Engineer: The target is the GRAM domain-containing protein from Cryptosporidium.

Target sequence: MSINPELMSHVDSDQLRPILKSDERILLTRGFVKFQLKSSNEKFQGYGSVIVTTNRIVLIRTGDIDKPSNFVSLELPLCNIDKVEFHQPILFPSYIEGIVKPTPNAMYSLPSISSWWISFYKGGCCTFIKCFFRIYRSVVHTQNVNDAKSKSLFEFLYLK

Starting minibinder: QIELTFTKDKKGHLVARLTIDQIENGRKIDIVMEVEFPDLNSSDSEQRKEFFEIALFLFELFR

Analyst: Every structure here is computed rather than measured, as is every verdict on whether a change helps, harms or preserves binding.

Engineer: Does the E24A/E36D design bind more or less avidly than the starting binder?

Analyst: Less avidly, by prediction. On the binder's second strand, E24 gives up a salt bridge to target R137 and a hydrogen bond to H141; alanine simply rests against V140 and H141. On the third strand, the shorter D36 keeps its backbone pairing with target Q88 and its contact with I90, but misses P89. Binder R27 also loses its hydrogen bond to target Q143. Either substitution could be responsible, and neither stays.

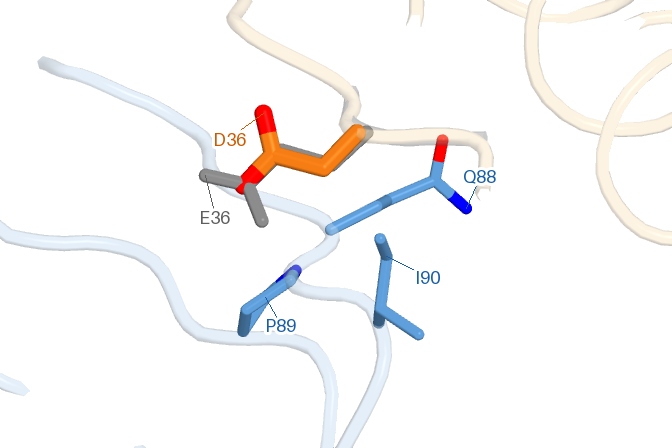
E36D beside target Q88, P89 and I90, with the old side chain gray, the new one orange and target residues blue. Here and below, any dashes link polar atoms that lie close in one sampled model; only those that persist from model to model count as bonds in the text.

Engineer: Up, down or flat: what does E53Q/L58E do to binding?

Analyst: Far down, in the prediction. Both sit on the binder's helix, where E53 forms a salt bridge with target K130 and L58 lies against F133. The variant cannot be placed reliably, so its contacts are unknown. Removing a charge pair while putting a carboxylate beside an aromatic ring is plausibly costly.

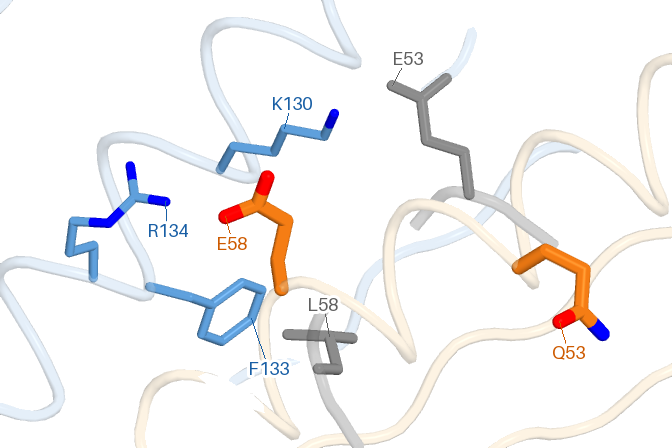
E53Q/L58E laid onto the earlier design's pose, with target K130, F133 and R134.

Engineer: How would you characterise the effect of E34Q?

Analyst: Favourable: predicted binding improves, and this becomes the incumbent. Either side chain leaves this third-strand residue paired through its backbone with target F86 and Q88 and lying against H87. The contacts don't explain the gain, though a neutral amide may be easier than a charge to shield from water.

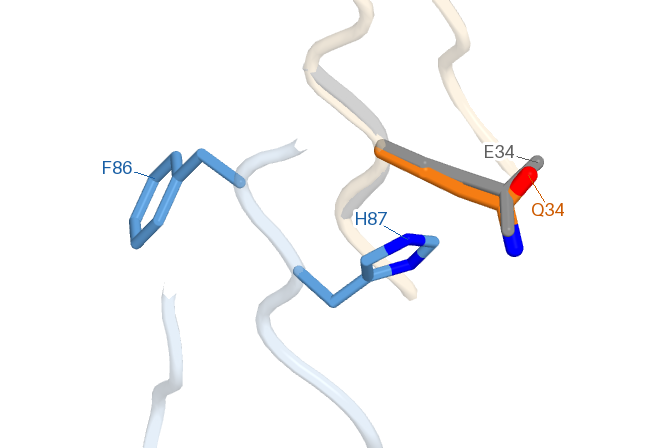
E34Q with target F86 and H87.

Engineer: If E36Y/F62Y were the only difference from the incumbent, would binding stay the same?

Analyst: No, it is expected to fall sharply. Y36 keeps the glutamate's contacts with target Q88, P89 and I90. At the end of the binder's helix, F62 touches target F133 and R137, but tyrosine retains only R137, perhaps because its hydroxyl suits that greasy spot poorly. Binder Q34 also leaves target H87, and R27 lets go of Q143, so the blame is hard to assign.

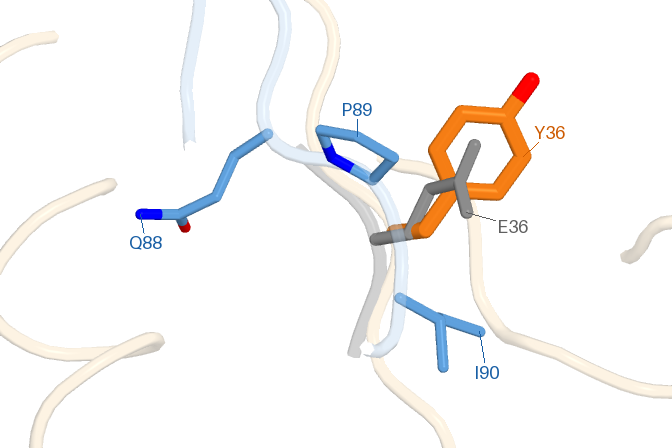
E36Y with target Q88, P89 and I90.

Engineer: Does M33L make the binder less effective?

Analyst: No, it is predicted to be about equally effective. Methionine and leucine both present a hydrophobic side chain from the third strand to target F86, and either seems adequate. Binder E50 loses touch with target C126 at no evident cost. The incumbent keeps methionine.

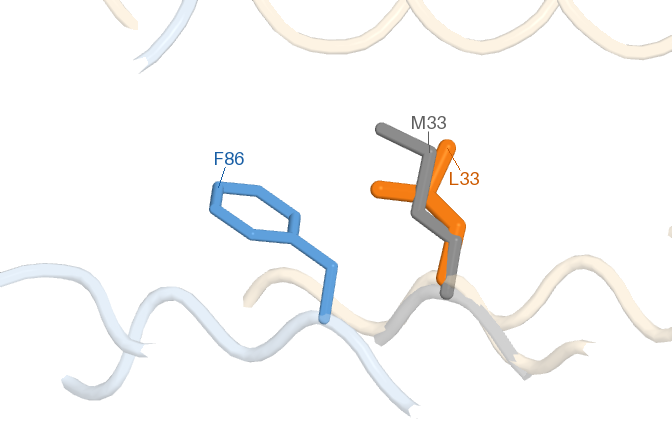
M33L with target F86.

Engineer: How does R27K/F37Y/E53Q affect the thermodynamic favourability of binding?

Analyst: It drops steeply in the model. Early in the third strand, R27 hydrogen-bonds to the backbone of target C79 and I81 and to Q143, and leans on V140. Lysine turns instead to N144 and a salt bridge with D147, perhaps because it cannot mimic arginine's broad hydrogen-bonding head. Binder position 37 only grazes target I90 either way, while Q53 loses the salt bridge to K130. Both polar losses are suspects.

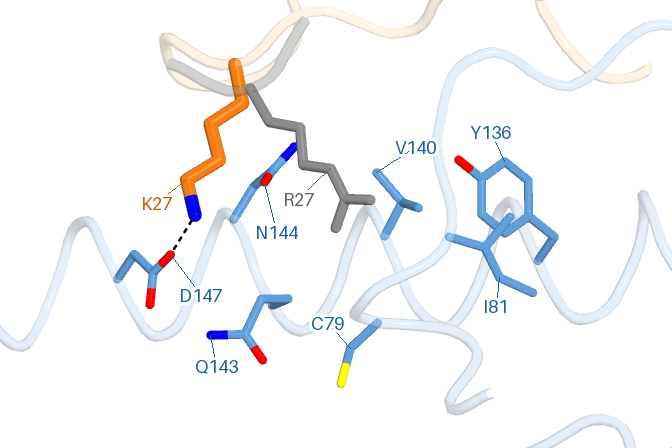
R27K with target C79, I81, Y136, V140, Q143, N144 and D147.

Engineer: Would D30N/E50R/F62Q bind more avidly than the incumbent, or less?

Analyst: Much less, the prediction says, and it yields no trustworthy pose. In the incumbent, third-strand D30 pairs with the backbone of target V84 and touches K83, close to the like-charged D82. On the binder's helix, E50 meets target C126, and F62 meets F133 and R137. Asparagine might ease the repulsion, but the design also adds positive charge facing a basic target helix and removes an aromatic ring. These effects can't be separated.

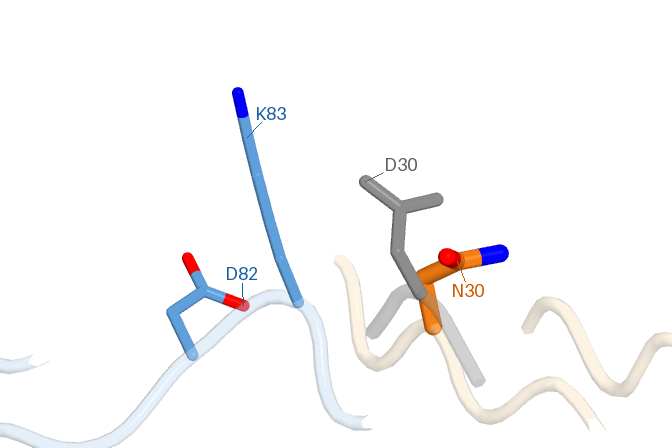
D30N with target D82 and K83.

Engineer: Is binding up, down or flat with E24R/E50D?

Analyst: Roughly flat, as computed, so the incumbent stands. R24 replaces the salt bridge to target R137 with a nearby like charge and loses the hydrogen bond to H141, keeping a backbone bond to N144. The shorter D50 has no lasting hold on the target. I infer that neither glutamate is essential, so a salt bridge can matter less than it appears to.

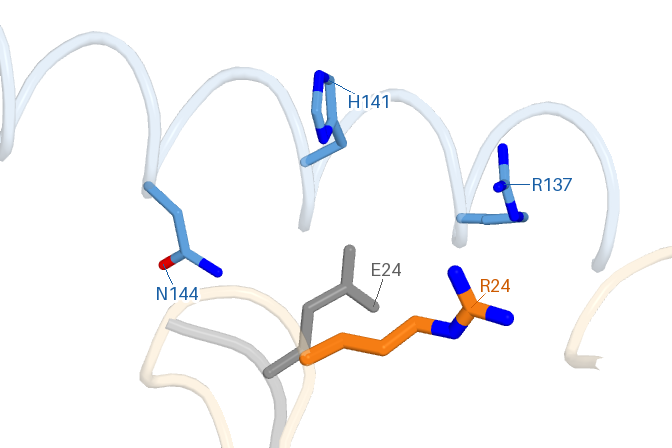
E24R with target R137, H141 and N144.

Engineer: Characterise the effect of R27A on binding.

Analyst: Unfavourable: modelled binding suffers. Alanine only touches target N144, abandoning the arginine's hydrogen bonds to C79, I81 and Q143 and its contact with V140. This substitution comes alone, so it shows that the arginine contributes, probably by reaching across to tie down exposed target backbone.

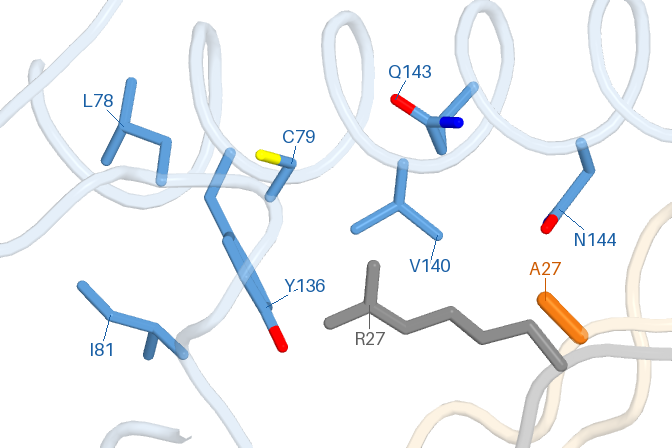
R27A with target L78, C79, I81, Y136, V140, Q143 and N144.

Engineer: With R27G/Q34S/P38A as the only changes, would binding hold steady?

Analyst: No, it is predicted to decrease greatly. G27 loses the arginine's network and just brushes target N144. S34 keeps its backbone pairing but no longer reaches target H87. In the loop after the third strand, A38 scarcely meets target I90, where proline sat against it. Binder D30 also unpairs from target V84. Trimming these side chains may loosen the whole strand, despite new contacts elsewhere.

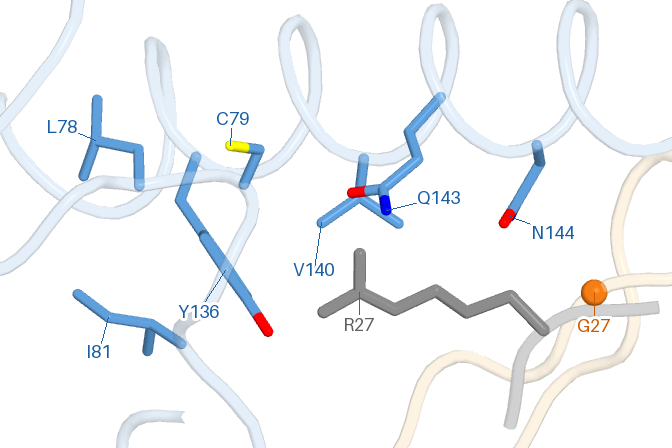
R27G with target L78, C79, I81, Y136, V140, Q143 and N144.

Engineer: Does N25T render the binder less effective?

Analyst: Yes, far less effective, by prediction. Both residues touch target N144 from the turn between the second and third strands, so the local contact explains little. But binder E24 loses its backbone bond to target N144, R27 its bond to C79, and H13 its contact with I90. Asparagine readily adopts turn geometries that branched threonine resists, so a distorted turn may displace the neighbours.

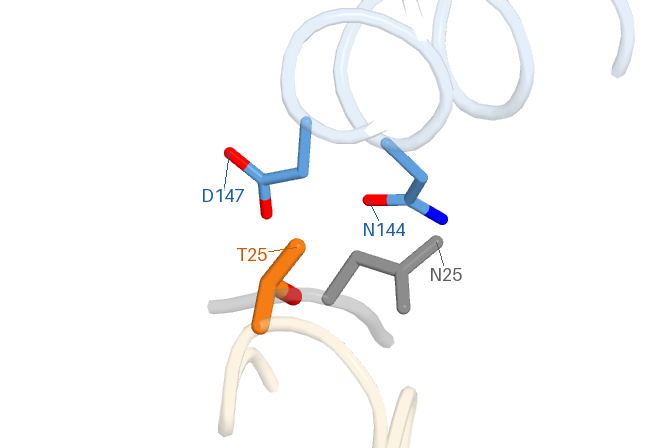
N25T with target N144 and D147.

Engineer: What happens to the thermodynamic favourability of binding with E24I/P38F?

Analyst: It goes up in the model, making this the incumbent. I24 exchanges polar links to target R137, H141 and N144 for packing against V140 and H141. F38 covers target L91 as well as I90, and binder N25 gains a hydrogen bond to the backbone of target H141. More hydrophobic surface is probably buried at both ends of the interface, though neither substitution can claim the credit alone.

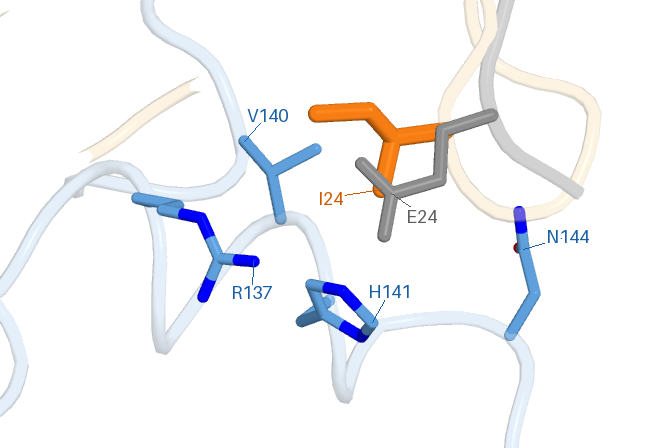
E24I with target R137, V140, H141 and N144.

Engineer: Does the F57Y/L58R design bind more or less avidly than this incumbent?

Analyst: It is expected to bind far less avidly. On the binder's helix, F57 lies along target K130 and R134, whereas tyrosine only skims R134 and L159. R58 still meets target F133 but brings positive charge close to R134, and binder E53 loses its salt bridge to K130. Together with the design containing L58E, this suggests that charge of either sign is unwelcome here, though neither change is isolated.

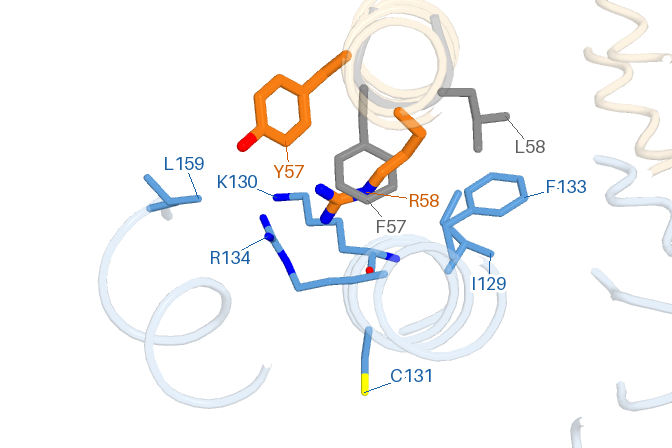
F57Y/L58R with target I129, K130, C131, F133, R134 and L159.

Engineer: And D30E/M33L/V35R: up, down or flat?

Analyst: Up, as predicted, and all three third-strand substitutions enter the incumbent. E30 preserves the backbone pairing with target V84, and L33 the packing on F86. R35 lies against target Q88 as valine did, but its long polar side chain adds a hydrogen bond there. Binder N25 also gains a bond to the backbone of target V140. M33L was neutral alone, which points towards the other two without separating them.

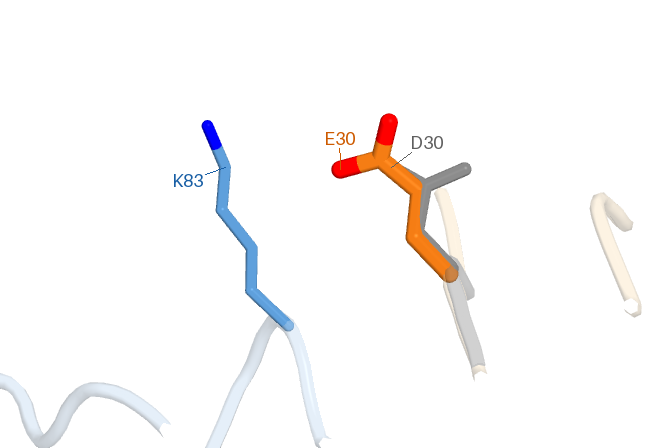
D30E with target K83.

Engineer: How would you describe the effect of I29L/F57G?

Analyst: Unfavourable: computed binding weakens, and the incumbent stays. Third-strand residue 29 shifts from target V140 to Y136, and binder N25 loses its bond to V140. G57 has no side chain to cover target K130 and R134, and glycine tends to destabilise helices. The missing ring is a plausible cause, but the leucine may contribute.

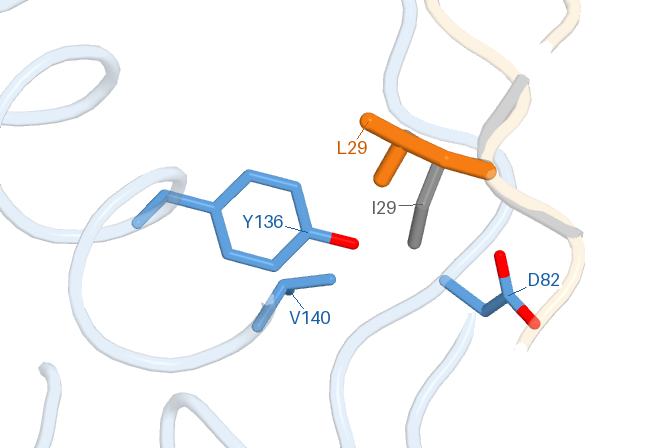
I29L with target D82, Y136 and V140.

Engineer: If L61F were the sole difference from the incumbent, would binding be unchanged?

Analyst: No, it would decrease, according to the prediction. Near the end of the binder's helix, L61 fits against target F133, R134 and R137. Phenylalanine keeps both arginines, including a backbone bond to R137, but loses F133, and binder R35 loses its hydrogen bond to target Q88. The larger, flatter side chain seems to fit less well.

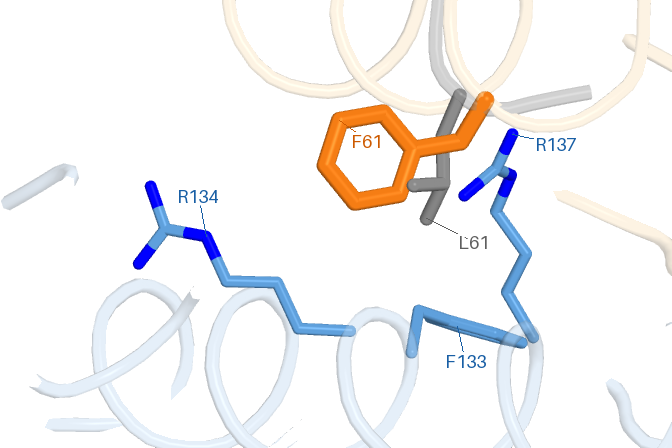
L61F with target F133, R134 and R137.

Engineer: Which design is best overall?

Analyst: The one carrying E24I/D30E/M33L/E34Q/V35R/P38F. It is predicted to bind far better than the start, with a confidently modelled interface.

Final sequence: QIELTFTKDKKGHLVARLTIDQIINGRKIEIVLQREFFDLNSSDSEQRKEFFEIALFLFELFR

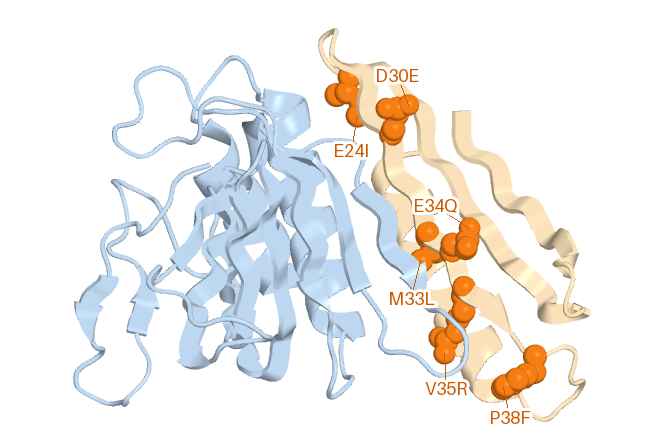
The whole final complex, with the target pale blue, the binder pale orange and side chains that differ from the start as orange spheres.

Engineer: What does this target want from a binder?

Analyst: The predictions favour a strand, binder residues 30 to 36, that pairs with the backbone of target V84, F86 and Q88. Along it they favour methionine or leucine at 33 against F86, and glutamine over glutamate at 34 beside H87. Binder R27 should reach the backbone of target C79 and I81, with N25 in the preceding turn. Hydrophobic I24 and F38, near target V140 and I90/L91, and R35 at target Q88 also feature, though each arrived with other substitutions.

On the binder's helix, they favour nonpolar F57, L58, L61 and F62 against target F133 and the stems of K130, R134 and R137, with E53 pairing with K130. The clearest things to avoid, each predicted to weaken binding alone, are alanine at binder position 27, threonine at 25 and phenylalanine at 61. Combined substitutions also argue against charge at 58 and polar groups at 57 or 62.